The starting design was a 121-residue nanobody modelled against an addiction module toxin of the RelE/StbE family from Pseudomonadota. All structures and binding effects described here were computed, and none was measured.

Target sequence: MIVVWLQDALDDLDRNIDYIAERNPSAAVDQDELITDQVSAHANFPEMGRTGRMKTTRELVIQGTAFIAVYRVKKRYKIVEVIRLLHGNQQWP

Starting design: QVQLVESGGGLVQAGGSLRLSCAASGRTDDIVAMGWFRQAPGKEREFVAVVLRKVDFTDYAHSVKGRFTISRDNAKNTVYLQMNSLKPEDTAVYYCAVGLLIRRRQHELYWGQGTQVTVSS

In silico complex, binder last:
């Protein structure tokens, strides 16, 4: 499966990584890699995620970070669509 | 390229144990996850277990949770599947799989040849 990041999810990623980078640039690089590596691995090992808070979504806890990826699987198109990237304290929707 | 060499399959009685191994060579620095799938005759290939390379995390299919344990040796680029309390329904060809990062936000799944596991009642 191919991973597609929706604009809202890219904005979430950029905002959270920029916040970390202001305080610790090397930690920001490490967190970005953990997020993007695990989202990509999940596209091929789909049991890693859980049913999400909203109908038709799933959630992937990003190990080694405080973040959760909200995604959906579009099996017909063979894509995993990342909708949002949330901090663990963040309310969503 | 990455090459995968699987071993440890065979015939075992129900309730028995087997340990599968899969050694990766080649583009091993790009590996982000290693895991196992299985395919029984007449069925689709199904997920069994996964382990992440950079963090201490594993996950399992519901049907094997509590009976199977996946582990890794990063220095040898090797993944193991310890299979305990085997049942006849565990009979399948078991495939090693690795997720390789081909670019920053994309990776591909590469497969081994498969190893037969047969559990007799």
């Amino acid at each position: 499966m191919i991973v597609v990041w929706l604009q809202d999810a890219l904005d979430d990623l950029d905002r959270n990584i920029d916040y970390i980078a202001e305080r610790n640039p090397s930690a920001a690089v490490d967190q970005d890699e953990l997020i993007t590596d695990q989202v990509s691995a999940h596209a091929n090992f789909p049991e890693m995620g859980r049913t999400g808070r909203m109908k038709t979504t799933r959630e992937l806890v990003i190990q080694g970070t405080a973040f959760i990826a909200v995604y959906r699987v579009k099996k017909r198109y063979k894509i995993v669509e990342v909708i949002r990237l949330l901090h663990g304290n963040q309310q969503w929707p | 390229q990455v090459q995968l060499v699987e071993s440890g399959g065979g015939l075992v009685q129900a309730g028995g144990s087997l340990r599968l191994s899969c050694a990766a060579s080649g583009r091993t620095d790009d590996i982000v996850a290693m895991g196992w799938f299985r395919q029984a005759p007449g069925k689709e290939r199904e997920f069994v277990a996964v382990v992440l390379r950079k963090v201490d995390f594993t996950d399992y299919a519901h049907s094997v949770k509590g009976r199977f344990t996946i582990s890794r040796d990063n220095a040898k680029n090797t993944v193991y599947l310890q299979m305990n309390s085997l049942k006849p329904e565990d009979t399948a060809v078991y495939y090693c799989a690795v997720g390789l990062l081909i670019r920053r936000r994309q990776h591909e799944l590469y497969w081994g040849q498969g190893t037969q596991v047969t559990v007799s009642s």

Numbering runs sequentially along each chain, without an antibody scheme. The binder lay along a target helix and the loop after it. From CDR3, R105 and H107 met target T36, S40, A41 and N44. From CDR2, K54 paired with target D37, while V55 and F57 rested on target Q63. Binder A33, F37, F47, V50 and L109 gathered around target F45. This design was the first template, meaning the best so far, on which new mutations were made.

The first design combined K54R, F57S and R104T. K54 had formed a salt bridge with target D37, F57 had packed against target M48 and Q63, and R104 had no steady partner. The variant showed a predicted loss in affinity. It settled into no reliable pose, so its contacts could not be read. Removing the ring at 57 may have cost useful packing, but no single mutation could be blamed.

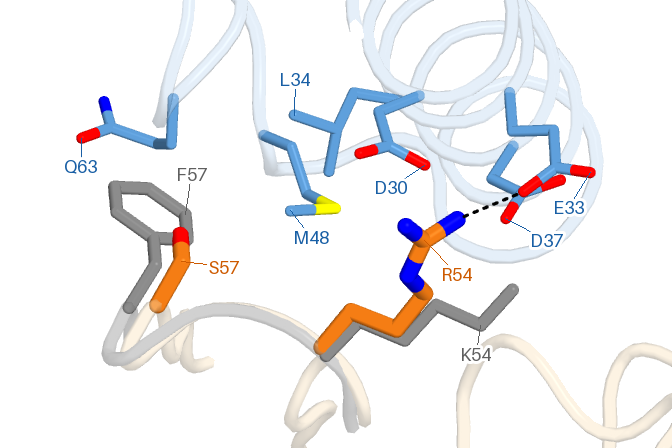
K54R and F57S near target D37, M48 and Q63, with old side chains in gray, new ones in orange and target residues in blue. Only one of the repeated predictions is pictured each time, with dashes for its possible hydrogen bonds; the text follows the consensus of the predictions, so the two can differ.

V32I, M34K and R105Y came next. V32 had rested on target D37, M34 had grazed target F45, and R105 had lain against target T36 with a backbone hydrogen bond to target S40. The predicted hold stayed about as it was, and the template was kept. I32 additionally reached target S40 and A41, and Y105 reached target W5, but binder K54 lost its salt bridge. The gains and the loss may have cancelled.

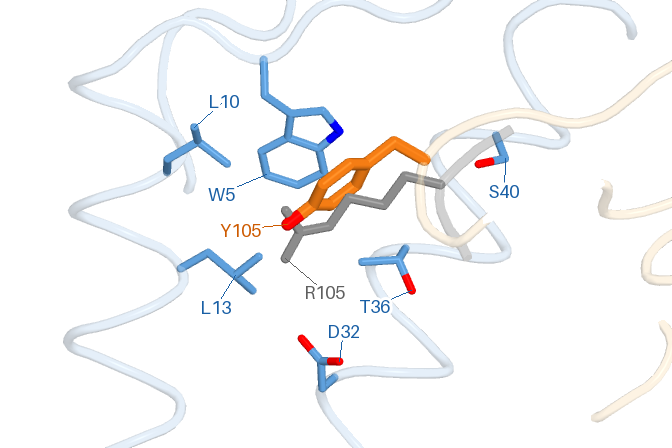
R105Y among target W5, L13, T36 and S40.

Another design carried K54Y, F57L and R105K, replacing the partners of target D37, of M48 and Q63, and of T36 and S40, respectively. It was predicted to be an inferior binder. No dependable pose emerged. Tyrosine cannot supply the charge that K54 offered the target's aspartate, which is one possible cause among the three changes.

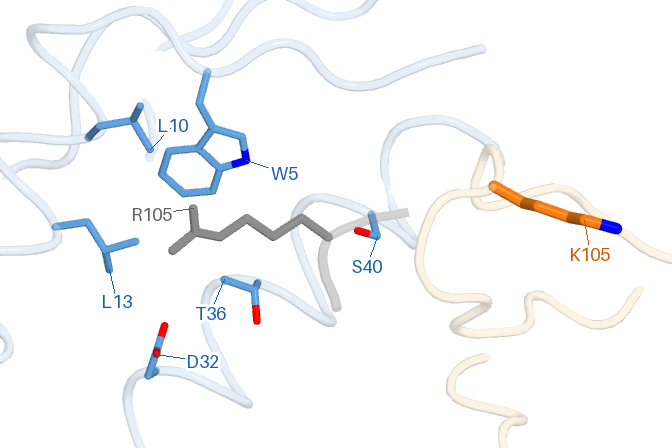
R105K laid onto the earlier design's pose, near target D32, T36 and S40.

Q106V was tested alone, at a CDR3 glutamine that had hydrogen-bonded to the backbone of target V3. The result was a large predicted gain in affinity, and this design became the template. V106 itself made no steady contact, but binder H107 now packed against target T36 and D37, and binder F47 against target P46. Giving up the hydrogen bond, or introducing a branched side chain, may have let the loop sit better on the helix.

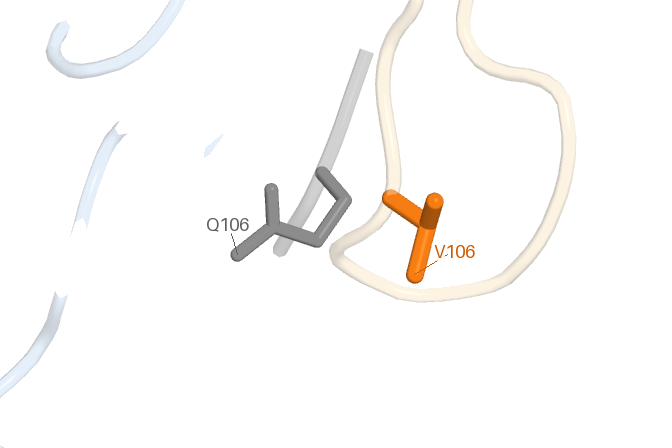
Q106V with the old binder laid onto the new pose and no target residue close enough to draw.

On that template, K54H, V55T and H107S were combined. K54 had bridged target E33 and D37, V55 had touched target Q63, and H107 had covered target T36, D37 and S40, hydrogen-bonding to D37. The modelled hold became much looser. The pose was too uncertain to interpret, though weakening two partners of target D37 at once was a plausible cause.

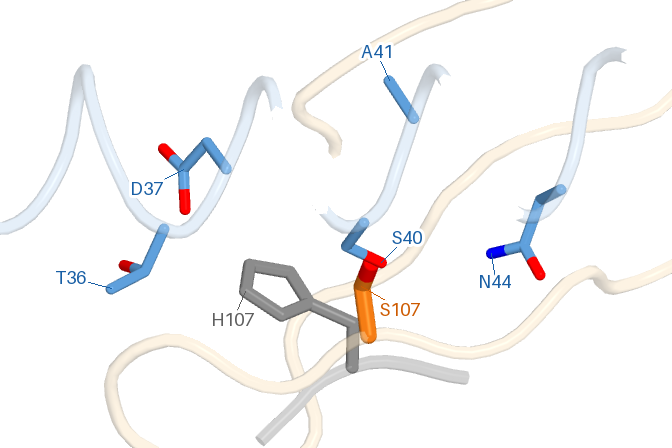
H107S laid onto the earlier design's pose, beside target T36, D37 and S40.

M34I, L52Y and L101V changed three hydrophobic residues. L52 had packed against target Q38, while M34 had only brushed target F45, and L101 target E33 and D37. With these installed, the binder was predicted to be far inferior. Y52 added contact with target M48 and binder R105 reached target W5, but packing on target P46, F45 and L13 was lost elsewhere. The bulkier tyrosine may have displaced the binder, although it was not tested alone.

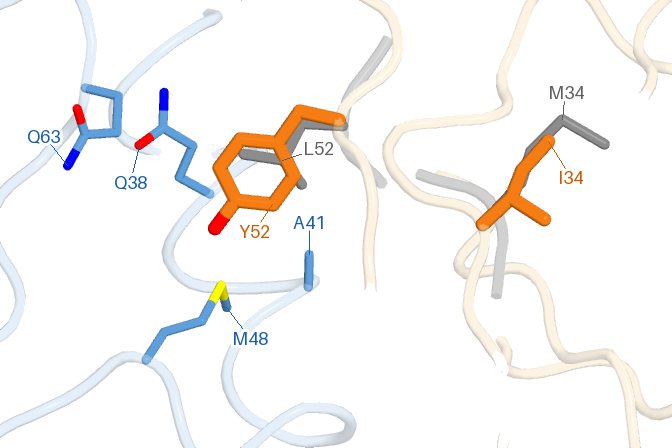
L52Y and M34I, with target Q38, A41, M48 and Q63.

F57L was then paired with A97S. F57 had leaned on target Q63, and A97 on target F45. The computed affinity fell. L57 touched both target M48 and Q63, and binder L101 gained target E33, but S97 scarcely reached the F45 ring. A polar hydroxyl may suit that ring less than a methyl does, or leucine may be a poor substitute for the flat face of F57.

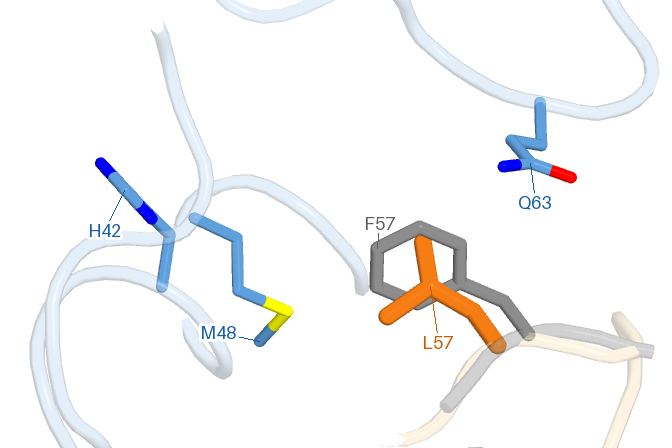
F57L beside target H42, M48 and Q63.

The next design brought together V32A, G99D and H107Y. V32 had rested on target D37, G99 had barely met target F45, and H107 had spanned target T36, D37 and S40. The predicted hold tightened, and all three mutations entered the template. A32 kept its contact. D99 hydrogen-bonded to target S40, N44 and the backbone of A41, while Y107 hydrogen-bonded to target T36 and D37. These new polar contacts probably suited the exposed polar face of the helix.

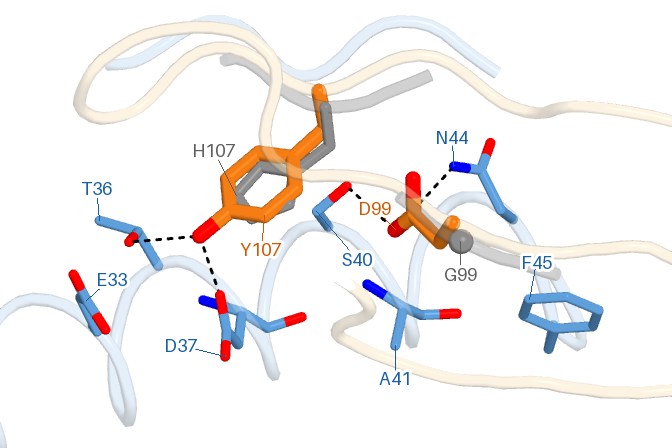
H107Y and G99D along target T36, D37, S40, A41 and N44.

F57Q, R105K and Y107G followed. F57 had touched target Q63, and Y107 had made the contacts just described. R105 by now packed against target L13 and T36 and formed salt bridges with target D14 and D32. The design was expected to be a far poorer binder. Q57 still touched target Q63, and K105 lay on target W5, L10, L13 and T36 without either salt bridge. G107 offered only backbone hydrogen bonds to target S40 and N44. Losing the ring's coverage of the helix probably mattered, perhaps compounded by the lost charge pairs.

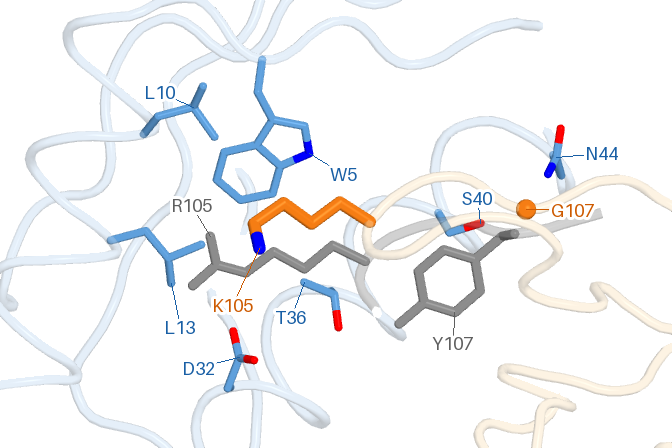
R105K and Y107G, with target W5, L10, L13, T36, S40 and N44.

Y107H alone restored the earlier residue in place of the tyrosine bonded to target T36 and D37. No real change in affinity was predicted, and the template kept Y107. Histidine still covered target T36, D37 and S40 and hydrogen-bonded to D37. Either ring therefore seemed adequate, which suggested that the earlier gain owed more to G99D or V32A.

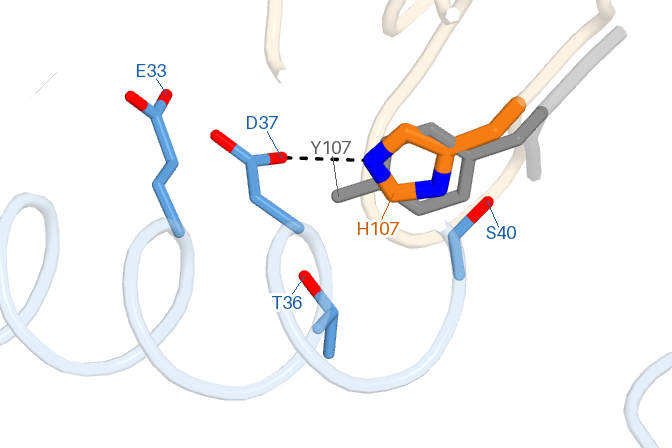
Y107H beside target E33, T36, D37 and S40.

V98I lengthened a CDR3 residue that had no steady target contact. It left the modelled hold essentially unchanged and was not carried forward. I98 found no partner either, so the extra carbon presumably had nothing to add.

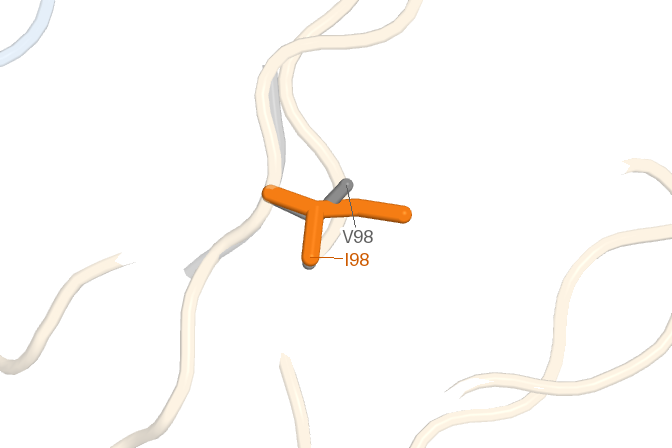
V98I, with no target residue close enough to draw.

R105N and L109F were tried together. R105 had bridged target D14 and D32 and packed against target L13 and T36, while L109 had lain on target N44 and F45. The design was predicted to be a roughly equivalent binder, and the template stood. N105 kept only target T36, and F109 touched the same residues as the leucine. The salt bridges at 105 thus appeared dispensable, unless the larger F109 made up for them.

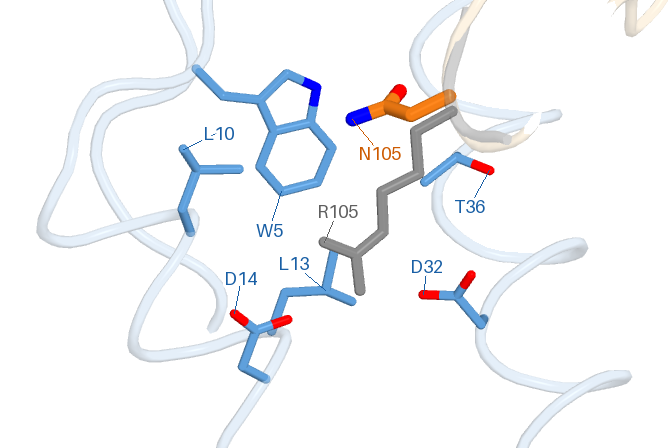
R105N near target L13, D14, D32 and T36.

G35M and L101R enlarged two residues with only glancing contacts, G35 with target F45 and L101 with target E33. The pair gave a predicted gain in affinity and was carried into the template. M35 packed against target N44, and R101 formed salt bridges with target E33 and D37. Meanwhile binder K54 let go of target D37, and binder F37 and F47 lost target F45 and P46, respectively. An arginine between two acids one helical turn apart is an attractive explanation, but M35 may have shared in the gain.

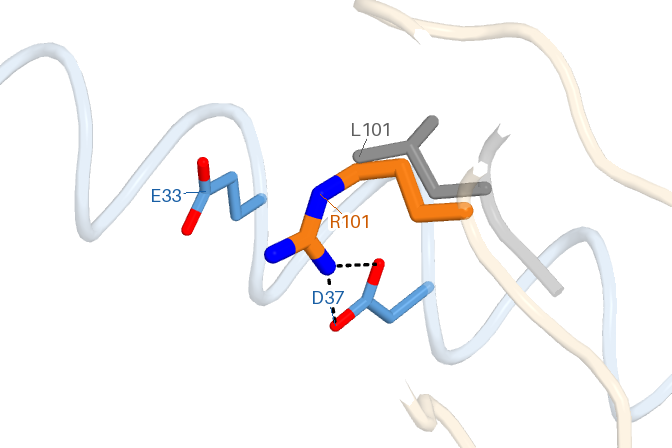
L101R with target E33 and D37.

D99N and Y107R came next. D99 had hydrogen-bonded to target S40 and the backbone of A41, and Y107 to target T36 and D37. The predicted hold loosened. N99 lost its hydrogen bonds and only skimmed the helix, while R107 packed against target T36 and S40 and formed a salt bridge with target D37. Another positive charge at an acid already served by binder R101 probably could not repay the lost hydrogen bonds.

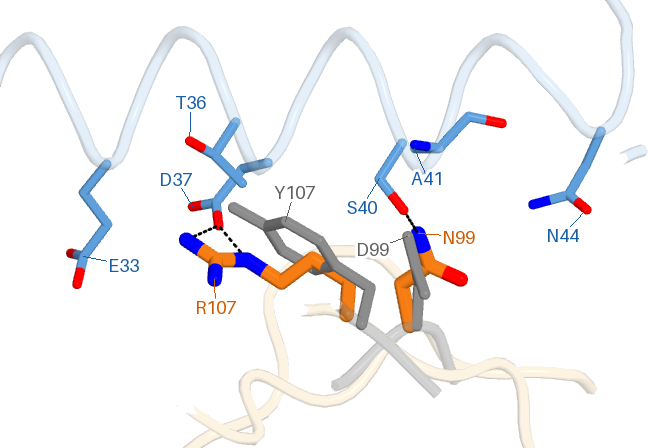
Y107R and D99N along target T36, D37, S40, A41 and N44.

L52M, V55S and R104K replaced residues that had touched target Q38, touched target Q63 and formed a salt bridge with target D32, respectively. With them, the binder was computed to be inferior. M52 spread across target D37, Q38 and A41, but S55 lost steady contact and K104 hardly reached its acid. Shortening those two side chains may have cost more than methionine added.

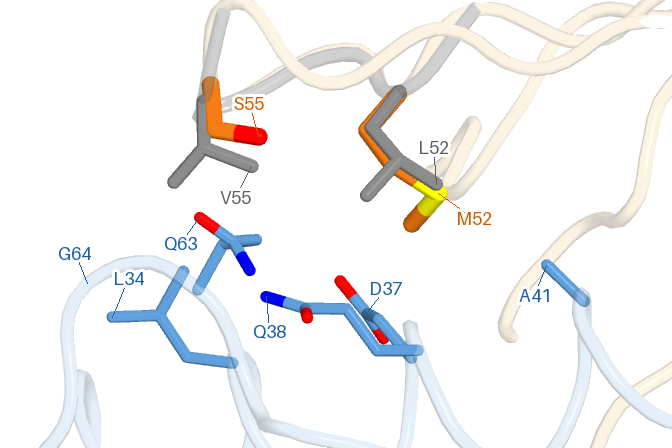
L52M and V55S, with target D37, Q38, A41 and Q63.

L109T altered a residue that by then only grazed target N44. Predicted affinity was about the same, and the template was retained. T109 made the same faint contact, and binder Y107 lost a hydrogen bond to the backbone of target T36. Position 109 seemed peripheral, consistent with the earlier tolerance of phenylalanine there.

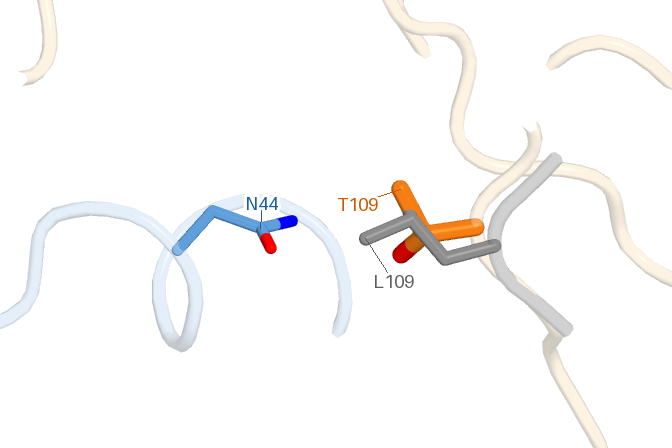
L109T beside target N44.

D59Y changed a CDR2 residue that had rested on target M48. The expected hold remained much as before, so D59 stayed. Y59 reached target F45 as well as M48, and binder F57 regained target M48. The contacts did not explain why this added packing brought no benefit.

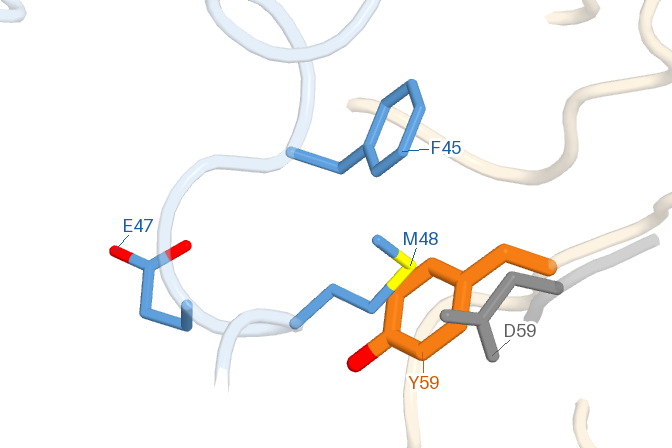
D59Y near target F45, E47 and M48.

R101H and Y107V were combined, replacing the arginine that bridged target E33 and D37 and the tyrosine that covered target T36, D37 and S40. The design was predicted to be a far weaker binder. It had no trustworthy pose. Histidine is shorter than arginine and mostly neutral, and valine has neither a ring nor a polar group, so two anchors on the same helix were probably lost together.

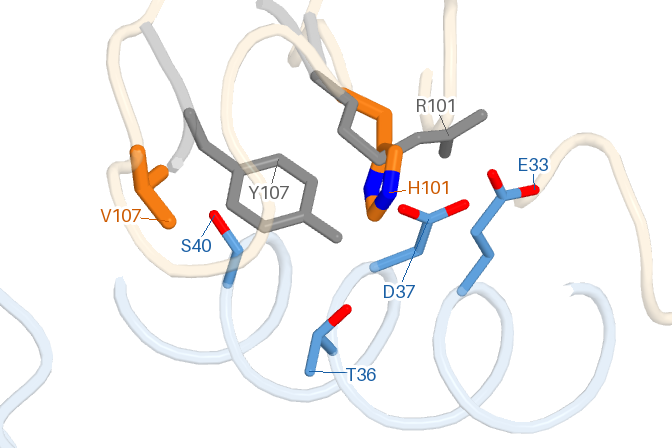
Y107V and R101H laid onto the earlier design's pose, near target E33, T36, D37 and S40.

The best design overall was the template carrying V32A, G35M, G99D, L101R, Q106V and H107Y. It was predicted to bind far better than the start, with a confidently modelled interface.

Final design: QVQLVESGGGLVQAGGSLRLSCAASGRTDDIAAMMWFRQAPGKEREFVAVVLRKVDFTDYAHSVKGRFTISRDNAKNTVYLQMNSLKPEDTAVYYCAVDLRIRRRVYELYWGQGTQVTVSS

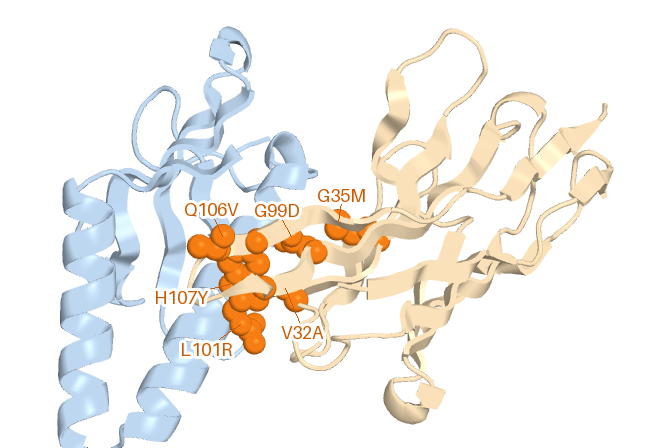
The whole final complex, with the target in pale blue, the binder in pale orange and side chains that differ from the start as orange spheres.

The predictions favored a binder centered on the target helix from D32 to N44. The target's acids D32, E33 and D37 were met by long positive side chains at binder 104, 54 and 101. Target T36, D37 and S40 suited a hydrogen-bonding ring at binder 107, either tyrosine or histidine, and target S40 and A41 suited aspartate at binder 99. Valine at binder 106 was the only mutation shown to help by itself, apparently indirectly. On the flank, the favored design kept hydrophobic M35, F37, F47, V50, L52, V55 and F57 against target Q38, N44, F45, M48 and Q63.

The predictions disfavored designs with a small residue at binder 107, and every design that replaced K54, L52 or F57, though these changes always came with others. Binder positions 59, 98 and 109 tolerated the substitutions tried, and 105 accepted tyrosine or asparagine in combination. Extra contacts alone did not reliably improve predicted binding, especially when existing ones were given up to make them.